Engineer: The target is a DUF4625 domain-containing protein from unclassified Ignavibacteria.

Target sequence: MKKYFILLSFLFIFGCGKKEETKLQAVNPEAAAFDMGDGASEVNASVIVKGFQQNEAGGFFNSELSYSVDLQRPDGTSAKNKFSDVMTNKVKEKLPDQQLNIQFELDSTFVEGKYKLVINIKDKNSAQTVTAEKEFDLGEE

Starting minibinder: SEEEQLEELKELIEEAKEEFKEYMEEAEENGEEPKNPMRVFNLLLRPVVQKMLKSQFKTLTVEVTYTAKNGKEYELELKRKKRDN

The predicted pose of the binder on its target:
């Protein structure tokens, strides 16, 4: 009797550990800078987001991701909020992931060197946040 | 698949090249010298760059040429590269 009771308690604890918890993740950040031919550069970046909450209503799954991008200069100082956007979806089937696209210009006052892109992501349905970072070079291949 | 990614990139590249040539032709028809063709081509390549960023390909090299009716040639090359890490 005690052996079976202990086994049942272990299964109950294991079942509780299967509580549905969506963990927000940001994976595979990529970034590159491109010369525009007039002294400006365009920064293009992307990141893949997983684990965002998708709320069902009216036969659709709704999701909302807000994101903002900061840029760390070679000297360690930051240019805040170089890009921000909100990605919304209303779809008939849950999305396995969501790519976020980023593009902004840097004028000729930005020195050449190694920069770090900092992507701040918020899942507005779950209030979870995650940060992704990617280095890129300005002024070299 | 890698083959599908490459085909999609090629289609997007050809679309950007055709749009660039249309821009150059329109400027020529208006009797105007294009002011910044490299900037125009870069803007037209935005979809290509975004596709390359999410692909397995680490480098992108795209060339476009245009020969005006007066014989002037424009040759533009765009080369882009992702960092390894």
């Amino acid at each position: 009797m005690k052996k079976y009771f202990i086994l049942l308690s272990f299964l109950f604890i294991f079942g509780c550990g299967k509580k549905e918890e969506t963990k927000l993740q940001a994976v595979n950040p990529e970034a590159a800078a491109f010369d525009m031919g007039d002294g400006a550069s365009e920064v293009n970046a992307s990141v893949i987001v997983k684990g965002f909450q998708q709320n069902e209503a009216g036969g659709f799954f709704n999701s909302e991701l807000s994101y903002s991008v900061d840029l760390q200069r070679p000297d360690g100082t930051s240019a805040k909020n170089k890009f921000s956007d909100v990605m919304t979806n209303k779809v008939k089937e849950k999305l396995p992931d969501q790519q976020l696209n980023i593009q902004f210009e840097l004028d000729s006052t930005f020195v050449e060197g190694k920069y770090k892109l900092v992507i701040n992501i918020k899942d507005k349905n779950s209030a979870q946040t995650v940060t992704a970072e990617k280095e890129f070079d300005l002024g070299e291949e | 698949s890698e083959e599908e990614q490459l085909e999609e990139l090629k289609e997007l590249i050809e679309e950007a090249k055709e749009e660039f040539k249309e821009y150059m032709e329109e400027a020529e028809e208006n009797g105007e010298e294009p002011k910044n063709p490299m900037r125009v081509f870069n803007l037209l390549l935005r979809p290509v760059v975004q596709k390359m960023l999410k692909s397995q390909f680490k480098t992108l090299t795209v060339e476009v040429t245009y020969t005006a009716k007066n014989g002037k040639e424009y040759e533009l090359e765009l080369k882009r590269k992702k960092r390894d890490n």

Analyst: All structures and mutation effects here are computed predictions, not measurements.

Engineer: What happens with binder mutations Asn42 to Arg and Leu53 to Asn?

Analyst: The calculation disfavors them. Both sit in helix 2, where Asn42 hydrogen-bonds to the backbone of target Asp35 and Leu53 rests against target Glu30, Ala31, Asn44 and Ala45. The candidate cannot be placed reliably, so lost nonpolar contact is only a possible cause.

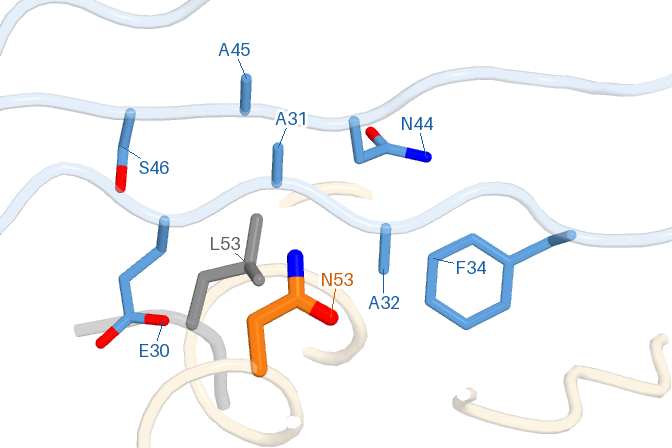
Leu53 to Asn, with the old side chain gray, the new one orange, and target residues including Ala31 and Asn44 blue. Only one of the repeated predictions is pictured each time, with dashes for its possible hydrogen bonds; the text counts only contacts that most of the models share.

Engineer: And Arg80 to Trp with Lys81 to Arg, in strand 2?

Analyst: They are predicted to be tolerated, without gain, so the start remains the current lead. Trp80 keeps arginine's contact with target Phe34 but loses its hydrogen bond to the Asp35 backbone. Arg81 meets target Glu141 more fully than lysine does.

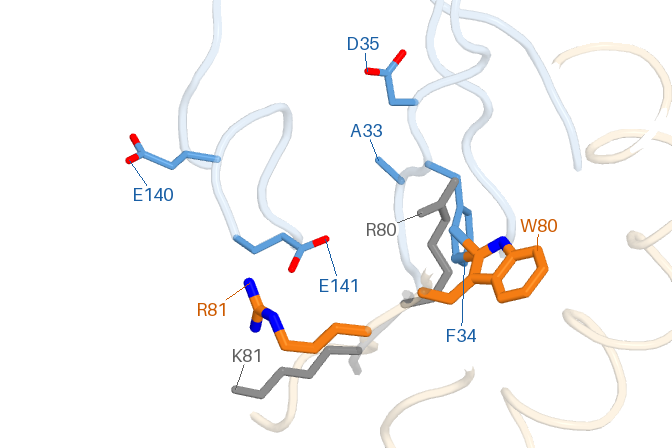
Arg80 to Trp and Lys81 to Arg near target Phe34, Asp35 and Glu141.

Engineer: What about Tyr66 to Lys with Arg80 to Ala?

Analyst: The predicted effect is negative, and the binding geometry is uncertain. Alanine would offer target Phe34 little surface. Binder Tyr66, in strand 1, has no consistent target contact, so any harm there might come through the fold.

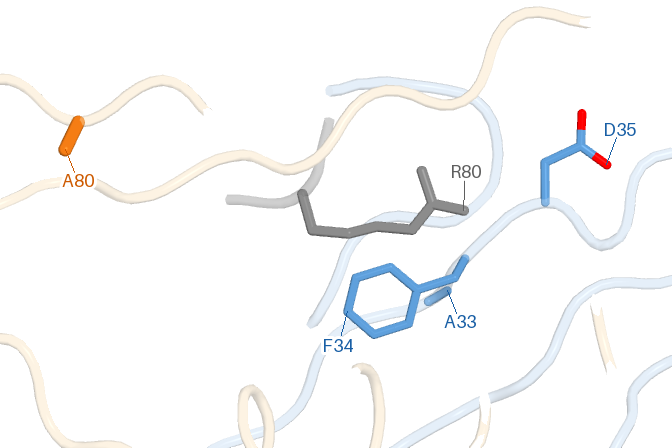
Arg80 to Ala, overlaid on the earlier pose, near target Phe34 and Asp35.

Engineer: How do Val49 to Trp and Leu53 to Arg fare?

Analyst: They are predicted to be damaging. Val49 lies against target Phe34 and Asn44, one helical turn from binder Leu53. Two larger side chains may crowd this patch, though no dependable complex emerges to confirm it.

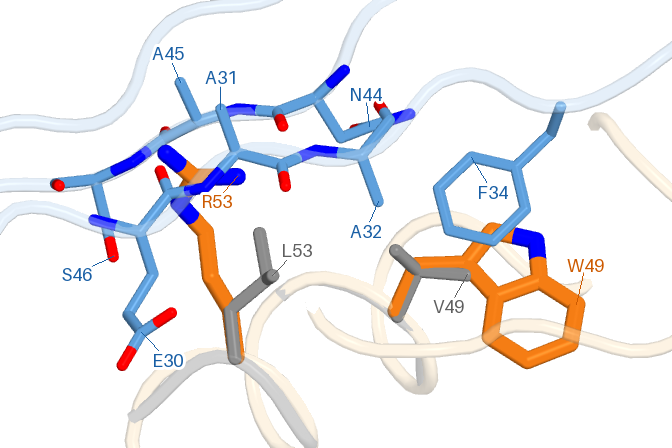
Val49 to Trp and Leu53 to Arg on the earlier pose, beside target Ala31, Phe34 and Asn44.

Engineer: Take Asn36 to Leu, Arg39 to Lys, Arg46 to Gly and Arg80 to Thr.

Analyst: This candidate is disfavored, with its placement unresolved. In the current lead, Arg39 forms salt bridges with target Asp38 and Glu105, and Arg46 with target Glu42. Glycine would remove the latter bridge and could loosen helix 2, but the four effects cannot be separated.

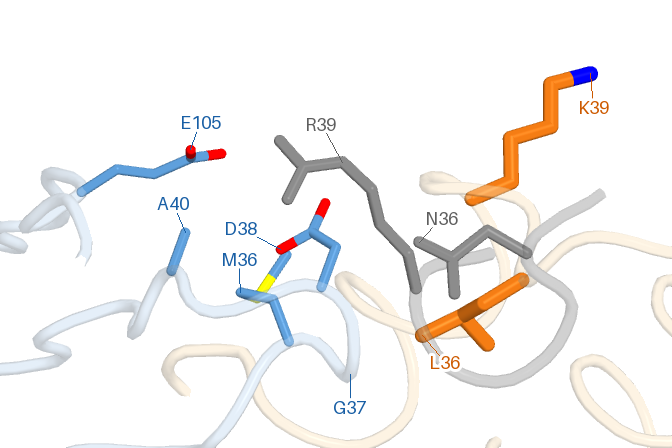
Arg39 to Lys and Asn36 to Leu on the earlier pose, near target Met36, Asp38 and Glu105.

Engineer: What of Leu53 to Thr with Lys81 to Met?

Analyst: The modelled interface deteriorates, leaving no trustworthy arrangement. Binder Lys81 only grazes the target, so I suspect position 53, where threonine is shorter, more polar and less suited to a helix than leucine.

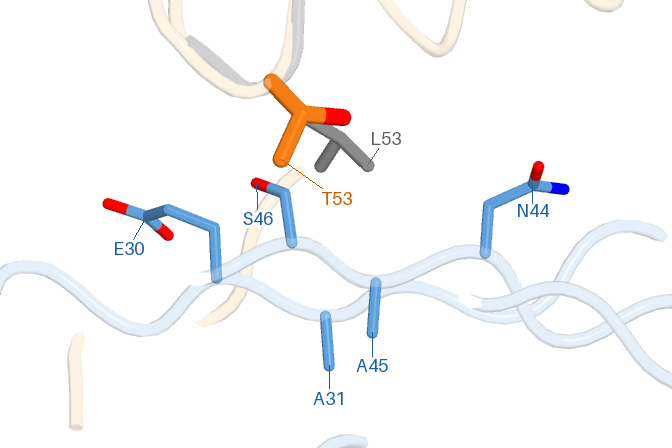
Leu53 to Thr on the earlier pose, beside target Ala31, Asn44 and Ala45.

Engineer: And Leu53 to Arg with Arg80 to Phe?

Analyst: The calculation disfavors the pair, and the start stays ahead. The new contacts are unknown. Phenylalanine could plausibly suit target Phe34, whereas Arg53 would bring charge to a patch containing target Ala31 and Ala45.

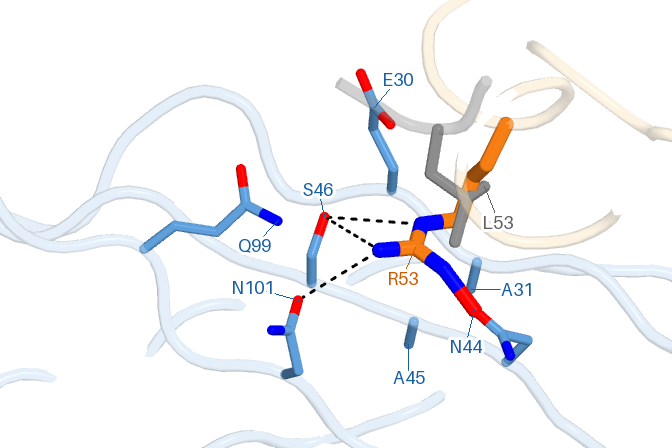
Leu53 to Arg among target Glu30, Ala31, Asn44 and Ala45.

Engineer: Consider Lys79 to Arg, Arg80 to Val, Lys81 to Glu and Asn85 to Met.

Analyst: The modelled interface improves, making this the current lead. Val80 keeps contact with target Phe34 while giving up the bond to Asp35, and its branched shape may suit the strand. Met85 gains a backbone hydrogen bond to target Lys134, which asparagine only brushes. Binder positions 79 and 81 remain peripheral. No single mutation can take the credit.

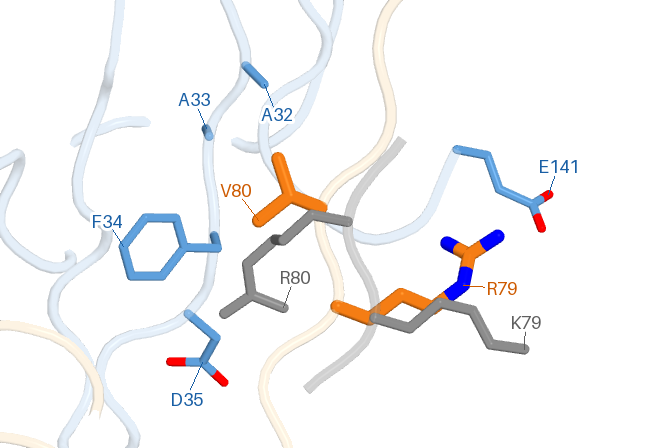
Arg80 to Val and Lys79 to Arg near target Phe34, Asp35 and Glu141.

Engineer: From there, what do Asn36 to Lys and Met85 to Trp do?

Analyst: The predicted effect is neutral, and neither is kept. Binder loop position 36 trades a hydrogen bond with target Asp38 for a salt bridge. Trp85 loses the bond to target Lys134 and merely skims Glu135. These changes may cancel, or both may matter little.

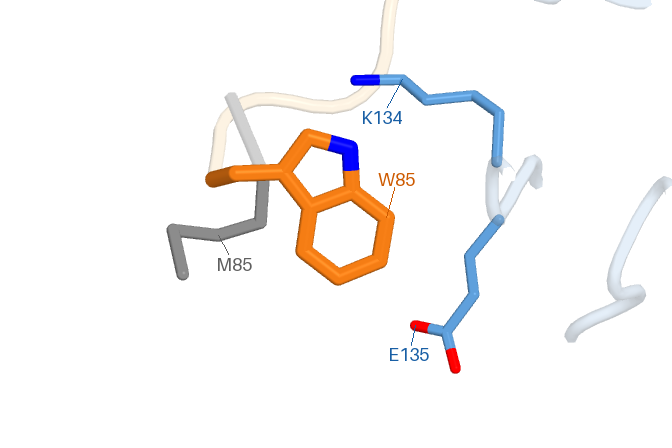
Met85 to Trp beside target Lys134 and Glu135.

Engineer: How about Leu78 to Gly and Arg79 to Gly?

Analyst: They are predicted to be damaging. Position 78 loses its contact with target Phe34, while 79 stays marginal. Binder Leu53 also loses target Ala31. Consecutive glycines may loosen strand 2 as well as removing hydrophobic surface.

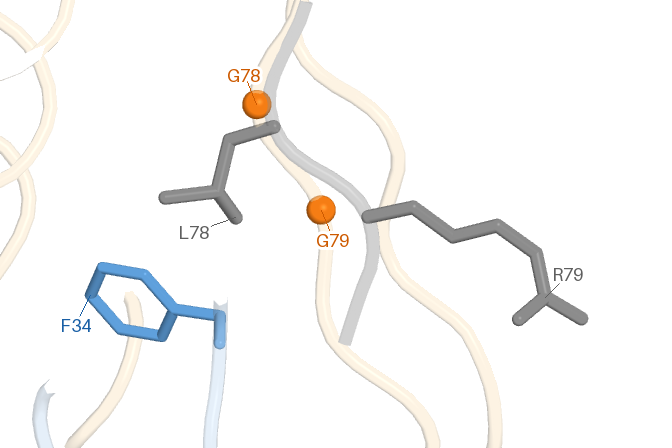
Leu78 to Gly and Arg79 to Gly beside target Phe34.

Engineer: What follows from Asn42 to Met with Leu53 to Gln?

Analyst: The predicted effect is strongly negative, with no credible binding position. Asn42 sits against target Phe34 and Met36 and bonds to the Asp35 backbone. Methionine might be too long there, and glutamine would make position 53 polar. Either could be responsible.

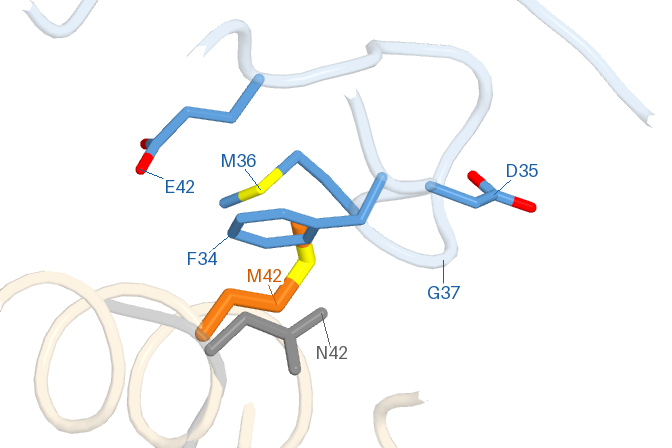
Asn42 to Met on the earlier pose, near target Phe34, Asp35 and Met36.

Engineer: And Leu53 to Lys, Glu81 to Asp, Lys82 to Arg and Arg83 to Tyr?

Analyst: The calculation heavily disfavors them and cannot settle on a complex. In the current lead, loop residue Lys82 contacts target Glu30, while Arg83 lies along target Glu135 and Phe136 and pairs with Asp137. Tyrosine cannot form that salt bridge, though replacing Leu53 may also explain the result.

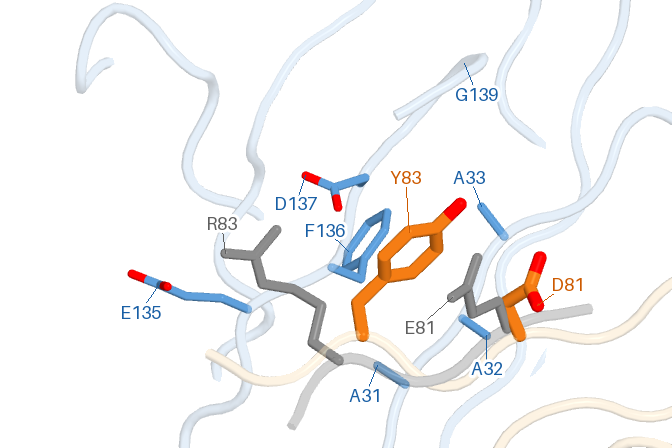
Arg83 to Tyr and Glu81 to Asp on the earlier pose, near target Ala32, Phe136 and Asp137.

Engineer: What about Arg39 to Lys with Lys54 to Tyr?

Analyst: The modelled interface deteriorates. Lys39 preserves the salt bridges to target Asp38 and Glu105. Tyr54, in helix 2, swaps lysine's hydrogen bond to target Gln99 for bonds to the backbones of Asn28, Ser46 and Val47, and reaches Ile48. These contacts do not explain the decline.

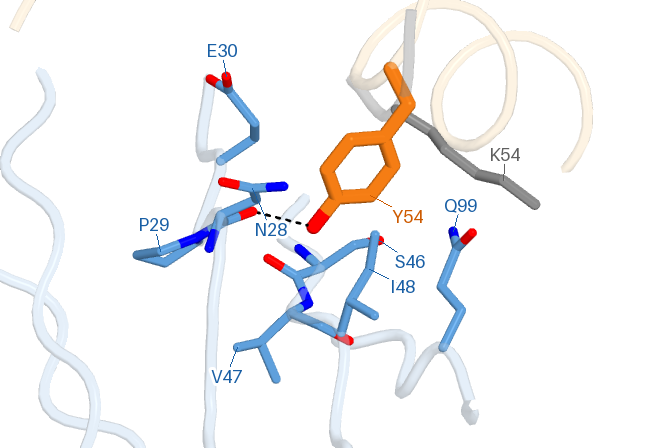
Lys54 to Tyr among target Asn28, Ser46, Val47 and Ile48.

Engineer: Take Arg39 to Phe, Lys82 to His, Arg83 to Tyr and Met85 to Trp.

Analyst: That set is predicted to be severely damaging, and its contacts cannot be assigned. Aromatic rings replace the arginines that pair with target Asp38, Glu105 and Asp137. Losing positive charge against this acidic surface is a likely contributor.

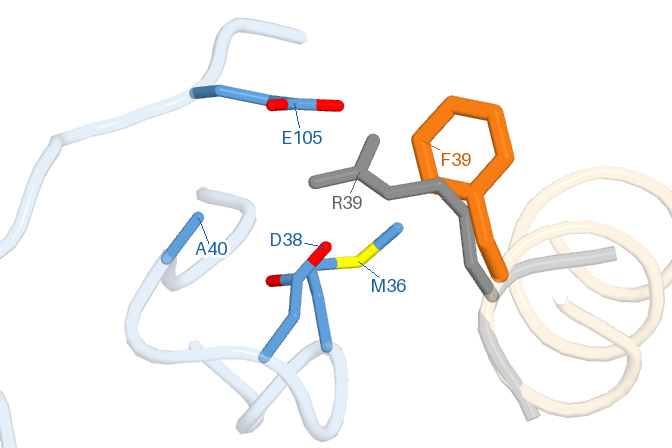
Arg39 to Phe on the earlier pose, near target Met36, Asp38 and Glu105.

Engineer: How do Lys54 to Gln and Arg79 to Lys fare?

Analyst: They are strongly favored, and this candidate becomes the current lead. Gln54 leaves target Gln99, hydrogen-bonds to Ser46 and to both backbone and side chain of Asn28, and rests against Ile48. Binder Gln50 also shifts a hydrogen bond from target Asn44 to Ser46. Position 79 still only grazes target Phe34, so the new polar network is the likelier cause, though it is not isolated.

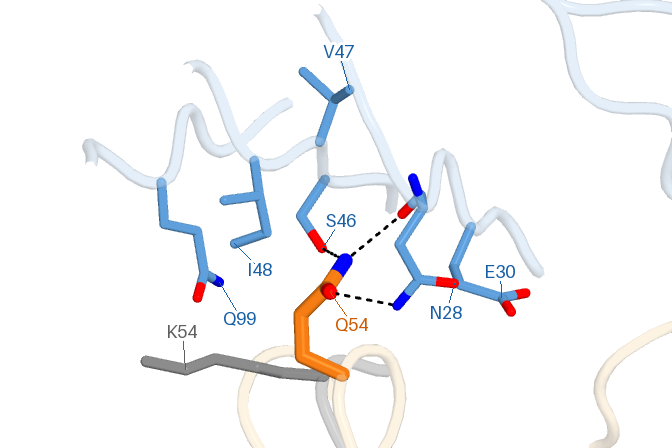
Lys54 to Gln among target Asn28, Ser46, Ile48 and Gln99.

Engineer: And Asn42 to Ala with Glu81 to Lys?

Analyst: The predicted effect is positive, and both are kept. Ala42 loses the bond to the target's Asp35 backbone but stays against Phe34 and Met36. A small, helix-favoring side chain may suit those nonpolar neighbors. Lys81, like glutamate, hardly reaches target Ala32, although its charge could complement the acidic target.

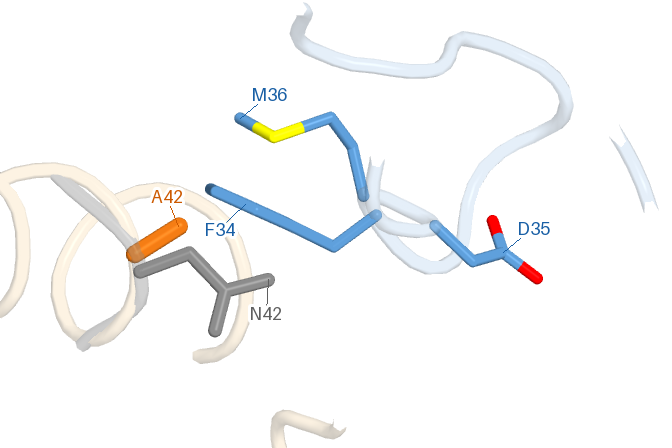
Asn42 to Ala beside target Phe34, Asp35 and Met36.

Engineer: Which candidate ranks highest overall?

Analyst: That one, which is strongly favored over the start and has a confidently modelled interface. It carries Asn42 to Ala, Lys54 to Gln, Arg80 to Val and Asn85 to Met, with positions 79 and 81 back at lysine.

Its sequence: SEEEQLEELKELIEEAKEEFKEYMEEAEENGEEPKNPMRVFALLLRPVVQKMLQSQFKTLTVEVTYTAKNGKEYELELKVKKRDM

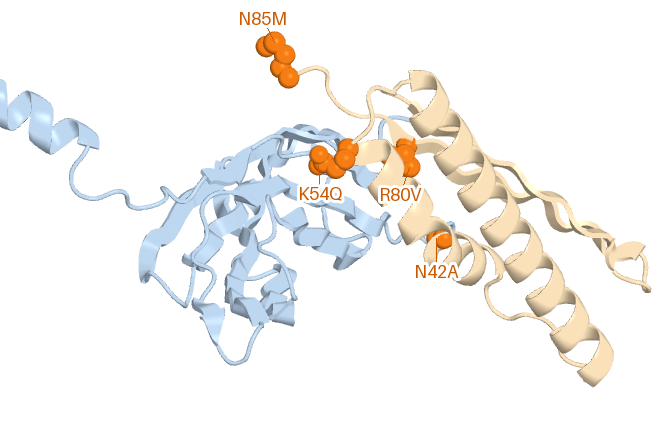
The whole final complex, with the target pale blue, the binder pale orange and side chains differing from the start as orange spheres.

Engineer: What does this target want from a binder?

Analyst: The predictions favor nonpolar cover for target Phe34 and Met36, supplied by binder Met38, Ala42, Leu78 and Val80, with Val49 and Leu53 against target Asn44 nearby. They favor positive side chains at binder positions 39, 46 and 83: Arg39 faces target Asp38 and Glu105, Arg46 faces Glu42, and Arg83 faces Asp137. Glutamines at binder positions 50 and 54 supply hydrogen bonds around target Ser46 and Asn28.

The calculation disfavors every candidate with a polar or charged replacement for Leu53, though each carries other mutations too. With the same caveat, it argues against glycines in strand 2 and against removing the salt-bridging charges. Extra contacts alone do not ensure a better prediction, as the Tyr54 candidate shows.